Designing a minibinder against a ficolin-1-like protein

The target was a ficolin-1-like protein, possibly a single domain of it, from the soft coral Dendronephthya gigantea. Its site combined a helical face with neighboring strands, loops and the chain's C-terminal tail.

Target sequence: MDTNGKGWIVFMKNDGKNAAIFNQDWATYQNGFGDLNSNHFWLGNEFLHQITKFIPHELHVDIQEAGVADKYAFYSSFQVSDENDGYRLTFDTSSYQGDAGDKLTNHNNMRFTAKDKDLDTYSGNCGQSYGYVAWWYYSCWAALPTRIPPRWTNDLDFIQLKIRPMSP

Starting binder, 82 residues: ARIKELLEAISAFLEELRRSRRRGGGRPRWSRRVEEILEQMKRFLKALESSKSPRSEQIADIVADAYEEQLEEYYEELLRRA

Predicted starting complex, target first:
Amino acid sequence: MDTNGKGWIVFMKNDGKNAAIFNQDWATYQNGFGDLNSNHFWLGNEFLHQITKFIPHELHVDIQEAGVADKYAFYSSFQVSDENDGYRLTFDTSSYQGDAGDKLTNHNNMRFTAKDKDLDTYSGNCGQSYGYVAWWYYSCWAALPTRIPPRWTNDLDFIQLKIRPMSP
Amino acid sequence: ARIKELLEAISAFLEELRRSRRRGGGRPRWSRRVEEILEQMKRFLKALESSKSPRSEQIADIVADAYEEQLEEYYEELLRRA
């Protein structure tokens, strides 16, 4: 449950305080990990797929940087494909709003890559190259929320990713 | 147990919504949107029920609470038109 109480499903938080938690394999990212009441968890790629497969969702990214007012990024038409398609991230790249900066456009249409399953556009495994954390890598990333510390434009004290059904 | 209770409540609400819409003469986009969200929640909860995830009940609560909050403004409109 998002603290805003506006119908958001938070599928990921990272406060950088558990250095090992995002170093997980494909199956663990698929099924989810971390205490859902904590500030470091991943909901699960299969659940993201099931939530988004019939109704597209809005994506809202909240970030906190040391000494900076809180910022956000917003995207529409967020969906995650099934496992056979690599849990591919899609969204409307023209829909960006916010003051965090657009760091997701290069990640659009990318499949999920974990340390044990390389589906990125790089000749090596981006997950293995960047701390064994998983993400929708291309070659390799513009933002990496699963990094320790998490990163959007700059290193962050906190990030969360949340979704809700799109308004018509 | 909780997933099954949520599924029963959703099914009952969908039945009531569909009956009310037929009496209202083919009606508004907001009621169609409410039906879509409820059907999605139902499909998701069924997928969770067949899952072996130890987190299934907690995830079901999180998703159900979020969707219920999304539906609040539509719920007031539904009651007004019923």

The binder's second helix lay against target F47, Q50, I51 and F54 and reached the tail at P168. Its third helix ran from target L36 past I9 to P165. All structures and binding effects here came from computation, not from measurement. Each design added substitutions to the best binder so far, which I'll call the reference.

The R33K+F44W form of the binder was predicted to grip the target less tightly than the starting design. Lysine at binder position 33 still touched target P168 but lacked arginine's hydrogen bond to the M166 backbone. Binder F44 had nestled against target F47, Q50 and I51, whereas tryptophan only grazed Q50, perhaps too bulky to fit.

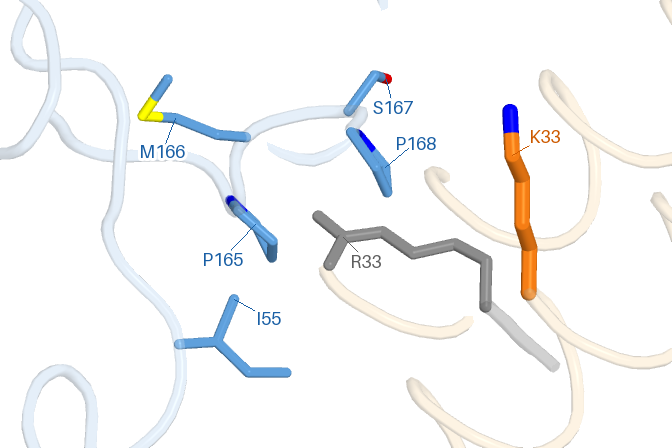
R33K near target M166 and P168, with the old side chain gray, the new one orange and target residues blue. Only one of the repeated predictions is pictured each time, with dashes for its possible hydrogen bonds; the discussion ignores those that don't recur across predictions.

Given S51K+Q70V, the variant was expected to surpass the reference, and it took over that role. In the third helix, valine gave up glutamine's hydrogen bond to the target P165 backbone but packed against both P165 and G7, suggesting that a small nonpolar group suited this spot. Binder loop position 51 merely shifted its glancing contact from target F47 to E46.

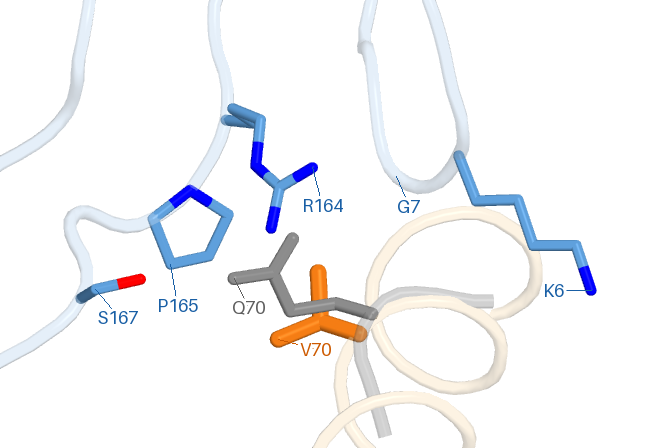
Q70V beside target G7 and P165.

With R33Q+R55W introduced, binding was predicted to weaken. Glutamine at binder position 33 lost hold of the target's tail. Binder R55 had hydrogen-bonded to the backbone of target F33, G34 and W42; tryptophan bonded to N31 and L43 instead and spread over more surface. That broader contact did not make the pair an improvement.

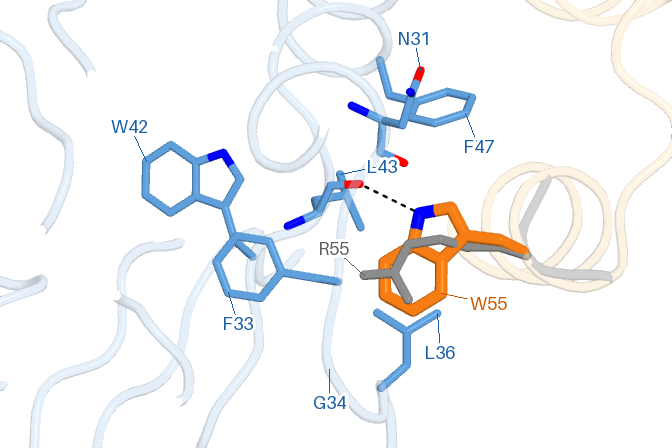
R55W among target N31, F33, G34, L36, W42, L43 and F47.

For W30Y+A47F+S56V, the model indicated improved binding, making this the new reference. Binder A47 had reached only target Q50, while phenylalanine covered E46, F47 and Q50. An aromatic ring against that helical face was the likeliest explanation, since binder Y30 and V56 made no steady contact here, though the three were never tested separately.

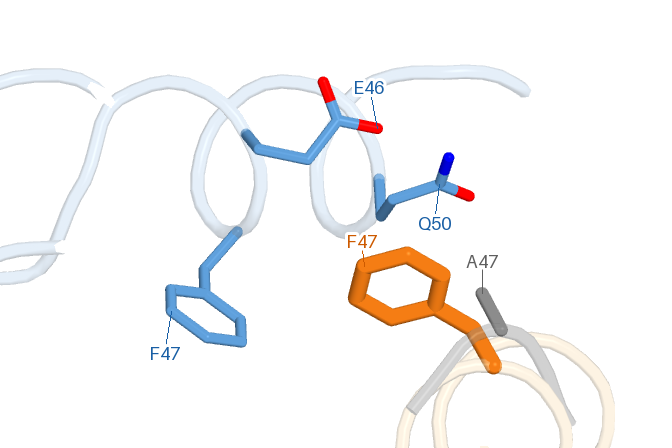
A47F against target E46, F47 and Q50.

The M41T+I59V variant showed poorer predicted binding. Binder position 41 stayed off the target, and valine at 59 touched target L43 and F47 just as isoleucine had. The contacts therefore offered no clear explanation.

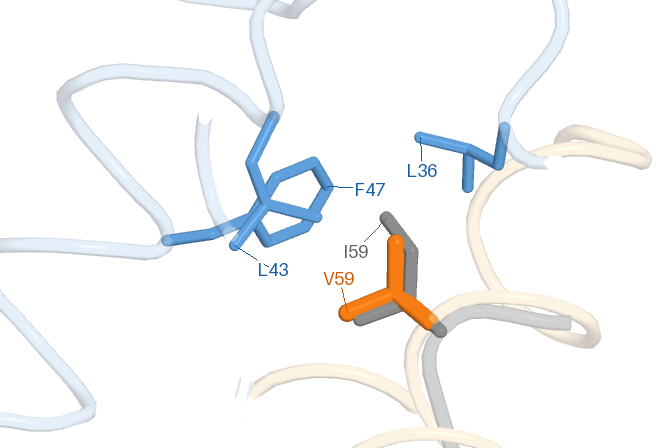
I59V near target L36, L43 and F47.

The E36N+R43E mutant was classed as reducing predicted affinity. Binder position 36 went from no steady contact to brushing target I55. At binder position 43, glutamate still lay against target F54, but replaced a positive charge with a negative one, which generally pairs less well with an aromatic face. Either substitution could have been responsible.

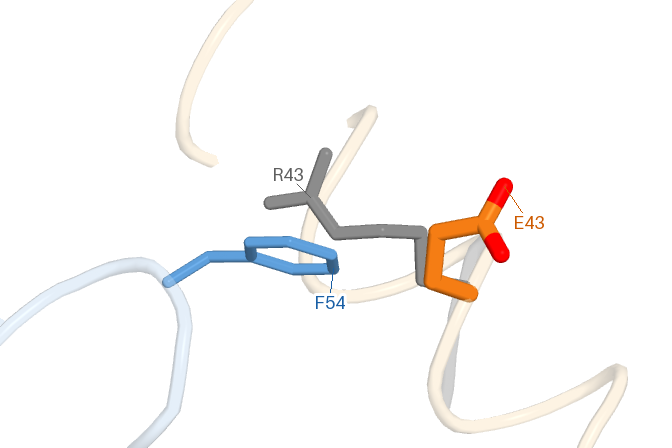
R43E beside target F54.

The R33Q+R43E form was also modelled as holding the target less tightly. Binder Q33 touched target P168 without arginine's hydrogen bond to M166, and this time binder E43 left target F54. Both replacements were shorter than arginine and removed a positive charge.

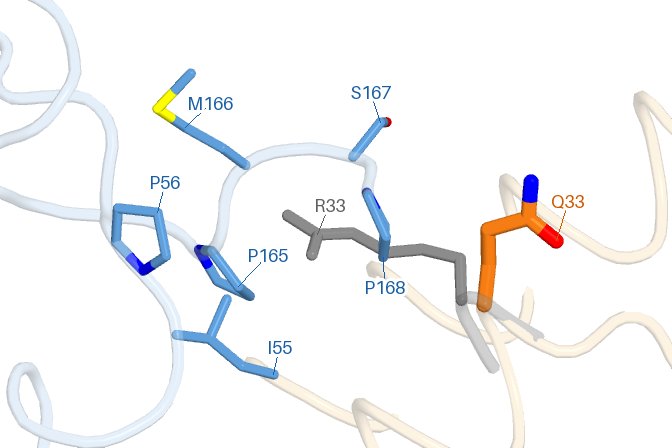
R33Q by the target's tail, P165 to P168.

Given R43K+A66Y+Y74G, the binder was expected to fall far short of the reference. Its pose shifted. Binder A66 had sat close against target G7 and I9, and tyrosine reached toward P165 instead, plausibly for lack of room. Binder K43 also lost target F54, and glycine at 74 removed a ring that had rested on target P168.

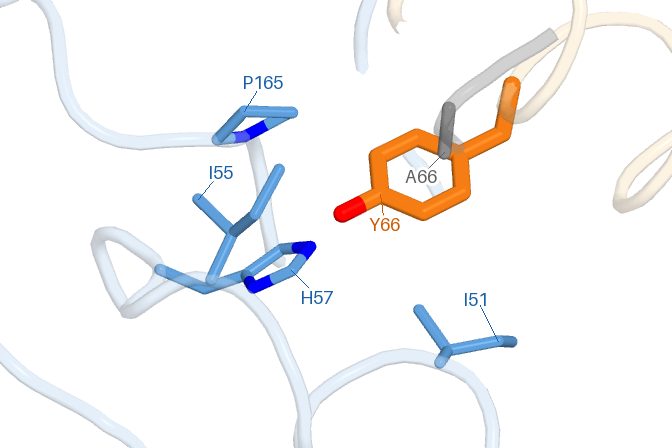
A66Y near target I51, I55, H57 and P165, with the old binder laid onto the new pose.

Introducing R55Q+Y67H was predicted to weaken binding. Binder R55 had hydrogen-bonded to the backbone of target N31, G32, W42 and L43, an arrangement suited to arginine's long reach and multiple donors. Glutamine kept only a contact with L36. Histidine at binder position 67 retained target P165 but lost tyrosine's packing on I9 and its hydrogen bond to H57.

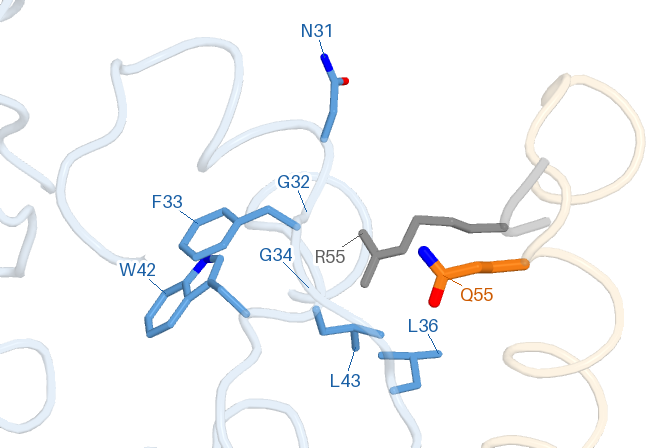
R55Q near target N31, G32, L36, W42 and L43.

For E73D+Y74W, the model returned essentially unaltered binding, so the reference stayed. The shorter aspartate at binder position 73 preserved the salt bridge to target R164. Tryptophan at 74 extended tyrosine's contact with target P168 to P165 and S167, with no net gain for the pair.

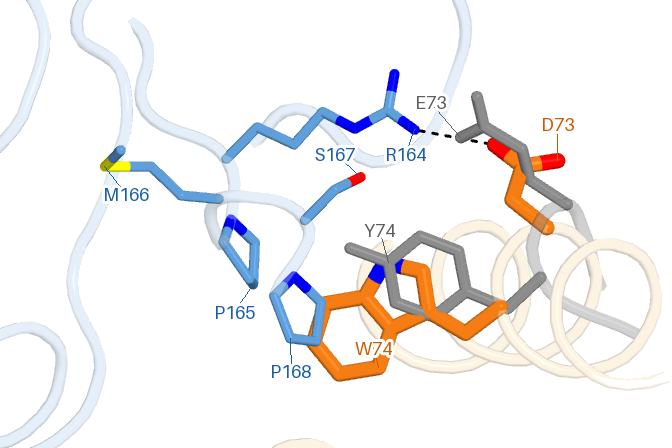
E73D and Y74W beside target R164, P165, S167 and P168.

The Q40F+Y67W variant showed weaker binding in the prediction. Phenylalanine at binder position 40 lay against target F54 and I55 but could not make glutamine's hydrogen bonds to the Q50 and I51 backbone. Tryptophan at 67, like histidine, kept target P165 while losing I9 and H57.

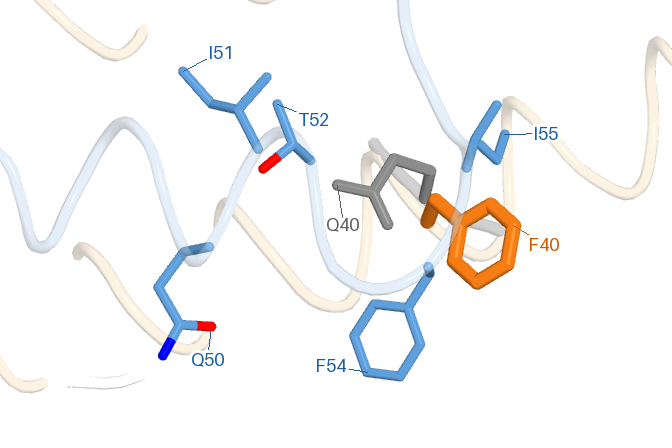
Q40F near target Q50, I51, F54 and I55.

The L48M+R55Q+I59W mutant came out roughly neutral for computed affinity and was not carried forward. The pose shifted, binder M48 left target F47, and binder Q55 exchanged arginine's backbone network for a hydrogen bond to target N31. Tryptophan at 59 traded target L43 for E46 and Q50 while keeping F47. Its broad ring may have compensated for the losses.

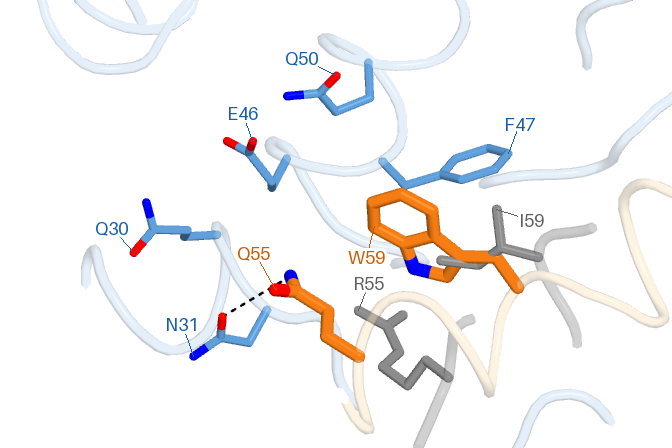
R55Q and I59W near target N31, E46, F47 and Q50, with the old binder laid onto the new pose.

The F47M+Y67M form was predicted to grip more loosely. Methionine at binder position 47 kept target F47 and Q50 but lost E46, while methionine at 67 had no steady hold on I9, P165 or H57. Flexible chains seemed poor stand-ins for at least one of these rings.

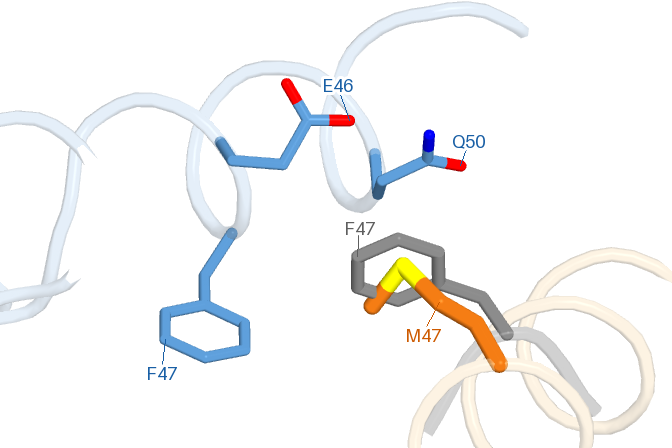
F47M against target E46, F47 and Q50.

Given I59V+E69Q+E73Y, the variant was expected to trail the reference. Binder Q69 preserved glutamate's packing on target K6 and hydrogen bond to the G7 backbone, though without the charge. Binder Y73 abandoned the salt bridge to target R164 for contacts with M1, D2 and T3, and binder V59 lost target L43. The missing charges were one plausible cause.

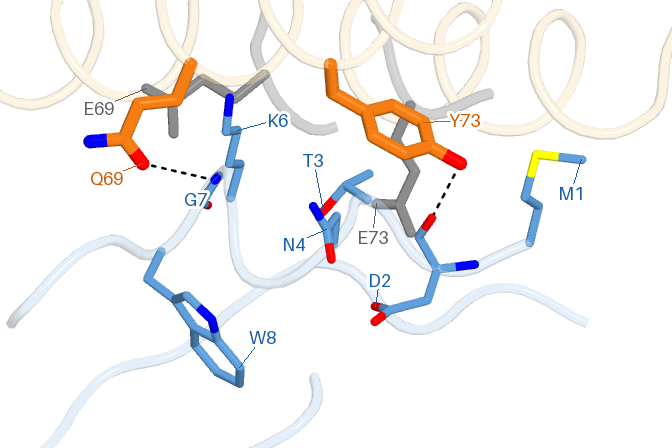
E69Q and E73Y near target M1, D2, T3, K6 and G7.

With F44I+V63M+Y67E introduced, predicted binding dropped sharply. Isoleucine at binder position 44 kept target Q50 and I51 but no longer reached F47. Methionine at 63 moved from target I9 to I51, and glutamate at 67 lost all of tyrosine's contacts. Together they stripped packing from hydrophobic surface, where a charged group was probably unwelcome.

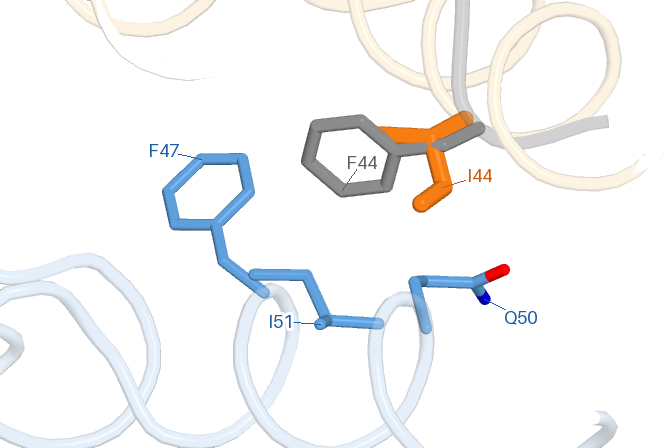
F44I beside target F47, Q50 and I51.

For E39R+Q40G, the model reported improved binding, and this became the reference. Binder position 39 made no steady contact before or after. Glycine at 40 gave up the hydrogen bonds to the target Q50 and I51 backbone and only skimmed F54 and I55. Meanwhile binder V34 and I37 gained target P168, and I37 also gained I55. Removing the side chain may have let the helix settle differently, although the charge reversal at 39 could also have contributed.

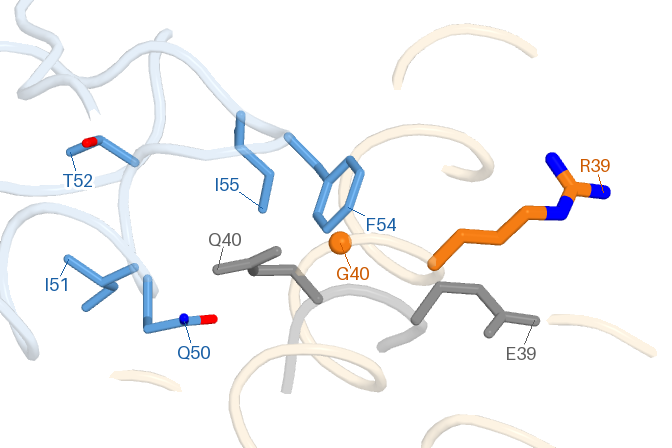
E39R and Q40G near target Q50, I51, F54 and I55.

The R43E+D61E variant showed much poorer predicted binding. Binder E43 still touched target F54, and position 61 remained off the target. Elsewhere, binder R33, V34 and I37 all lost target P168, although R33 regained its hydrogen bond to M166. Packing on the tail may have mattered more than that bond, but the local contacts did not explain so large a drop.

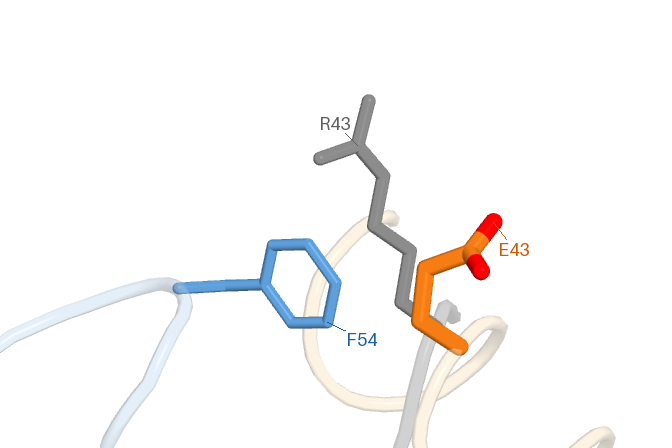
R43E next to target F54.

The R43E+I59V mutant was classed as about neutral for predicted affinity, leaving the reference in place. Binder E43 kept target F54, and binder V59 kept target L43 and F47. Both substitutions had appeared in weaker designs, so their effects apparently depended on the surrounding sequence, and neither could take sole blame for those results.

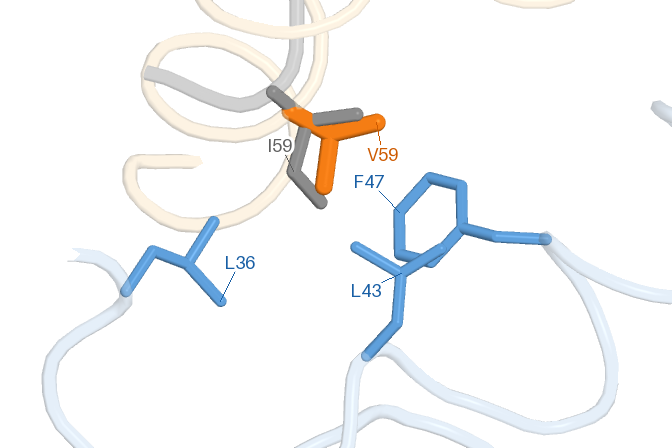
I59V beside target L36, L43 and F47.

The best design overall carried W30Y+E39R+Q40G+A47F+S51K+S56V+Q70V. It was predicted to bind far better than the start, with a confidently modelled interface.

Final binder: ARIKELLEAISAFLEELRRSRRRGGGRPRYSRRVEEILRGMKRFLKFLESKKSPRVEQIADIVADAYEEVLEEYYEELLRRA

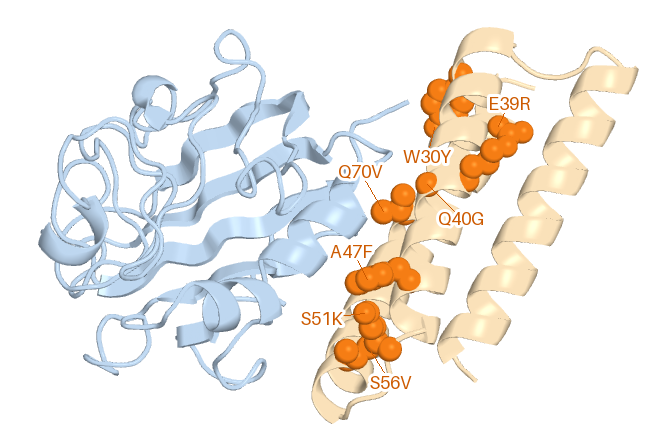
The whole final complex, with the target pale blue, the binder pale orange and side chains that differ from the start as orange spheres.

So what did this target want? The predictions favored a largely hydrophobic interface. Around target F47 and Q50, that meant phenylalanines at binder positions 44 and 47, supported by L48, V56 and I59. Near target G7 and I9, it meant compact nonpolar side chains at binder positions 63, 66 and 70. Binder Y30, R33, V34, I37 and Y74 gathered around target P168, and tryptophan appeared acceptable at 74.

Among polar residues, the predictions favored arginine at binder position 55 for the target backbone around F33, G34 and W42, although one shifted pose managed without it. They also favored keeping binder E69 beside target K6 and G7, and an acid at 73 opposite target R164. Binder arginines at 33 and 43 were the safer choices, and glycine at 40 did well alongside R39.

The predictions argued against bulk at binder position 66, glycine at 74, and replacing F44 or Y67. Every design that changed Y67 was predicted to bind less well, though the final model gave it no steady target contact. Because substitutions always came in groups, these preferences remained inferences about individual positions.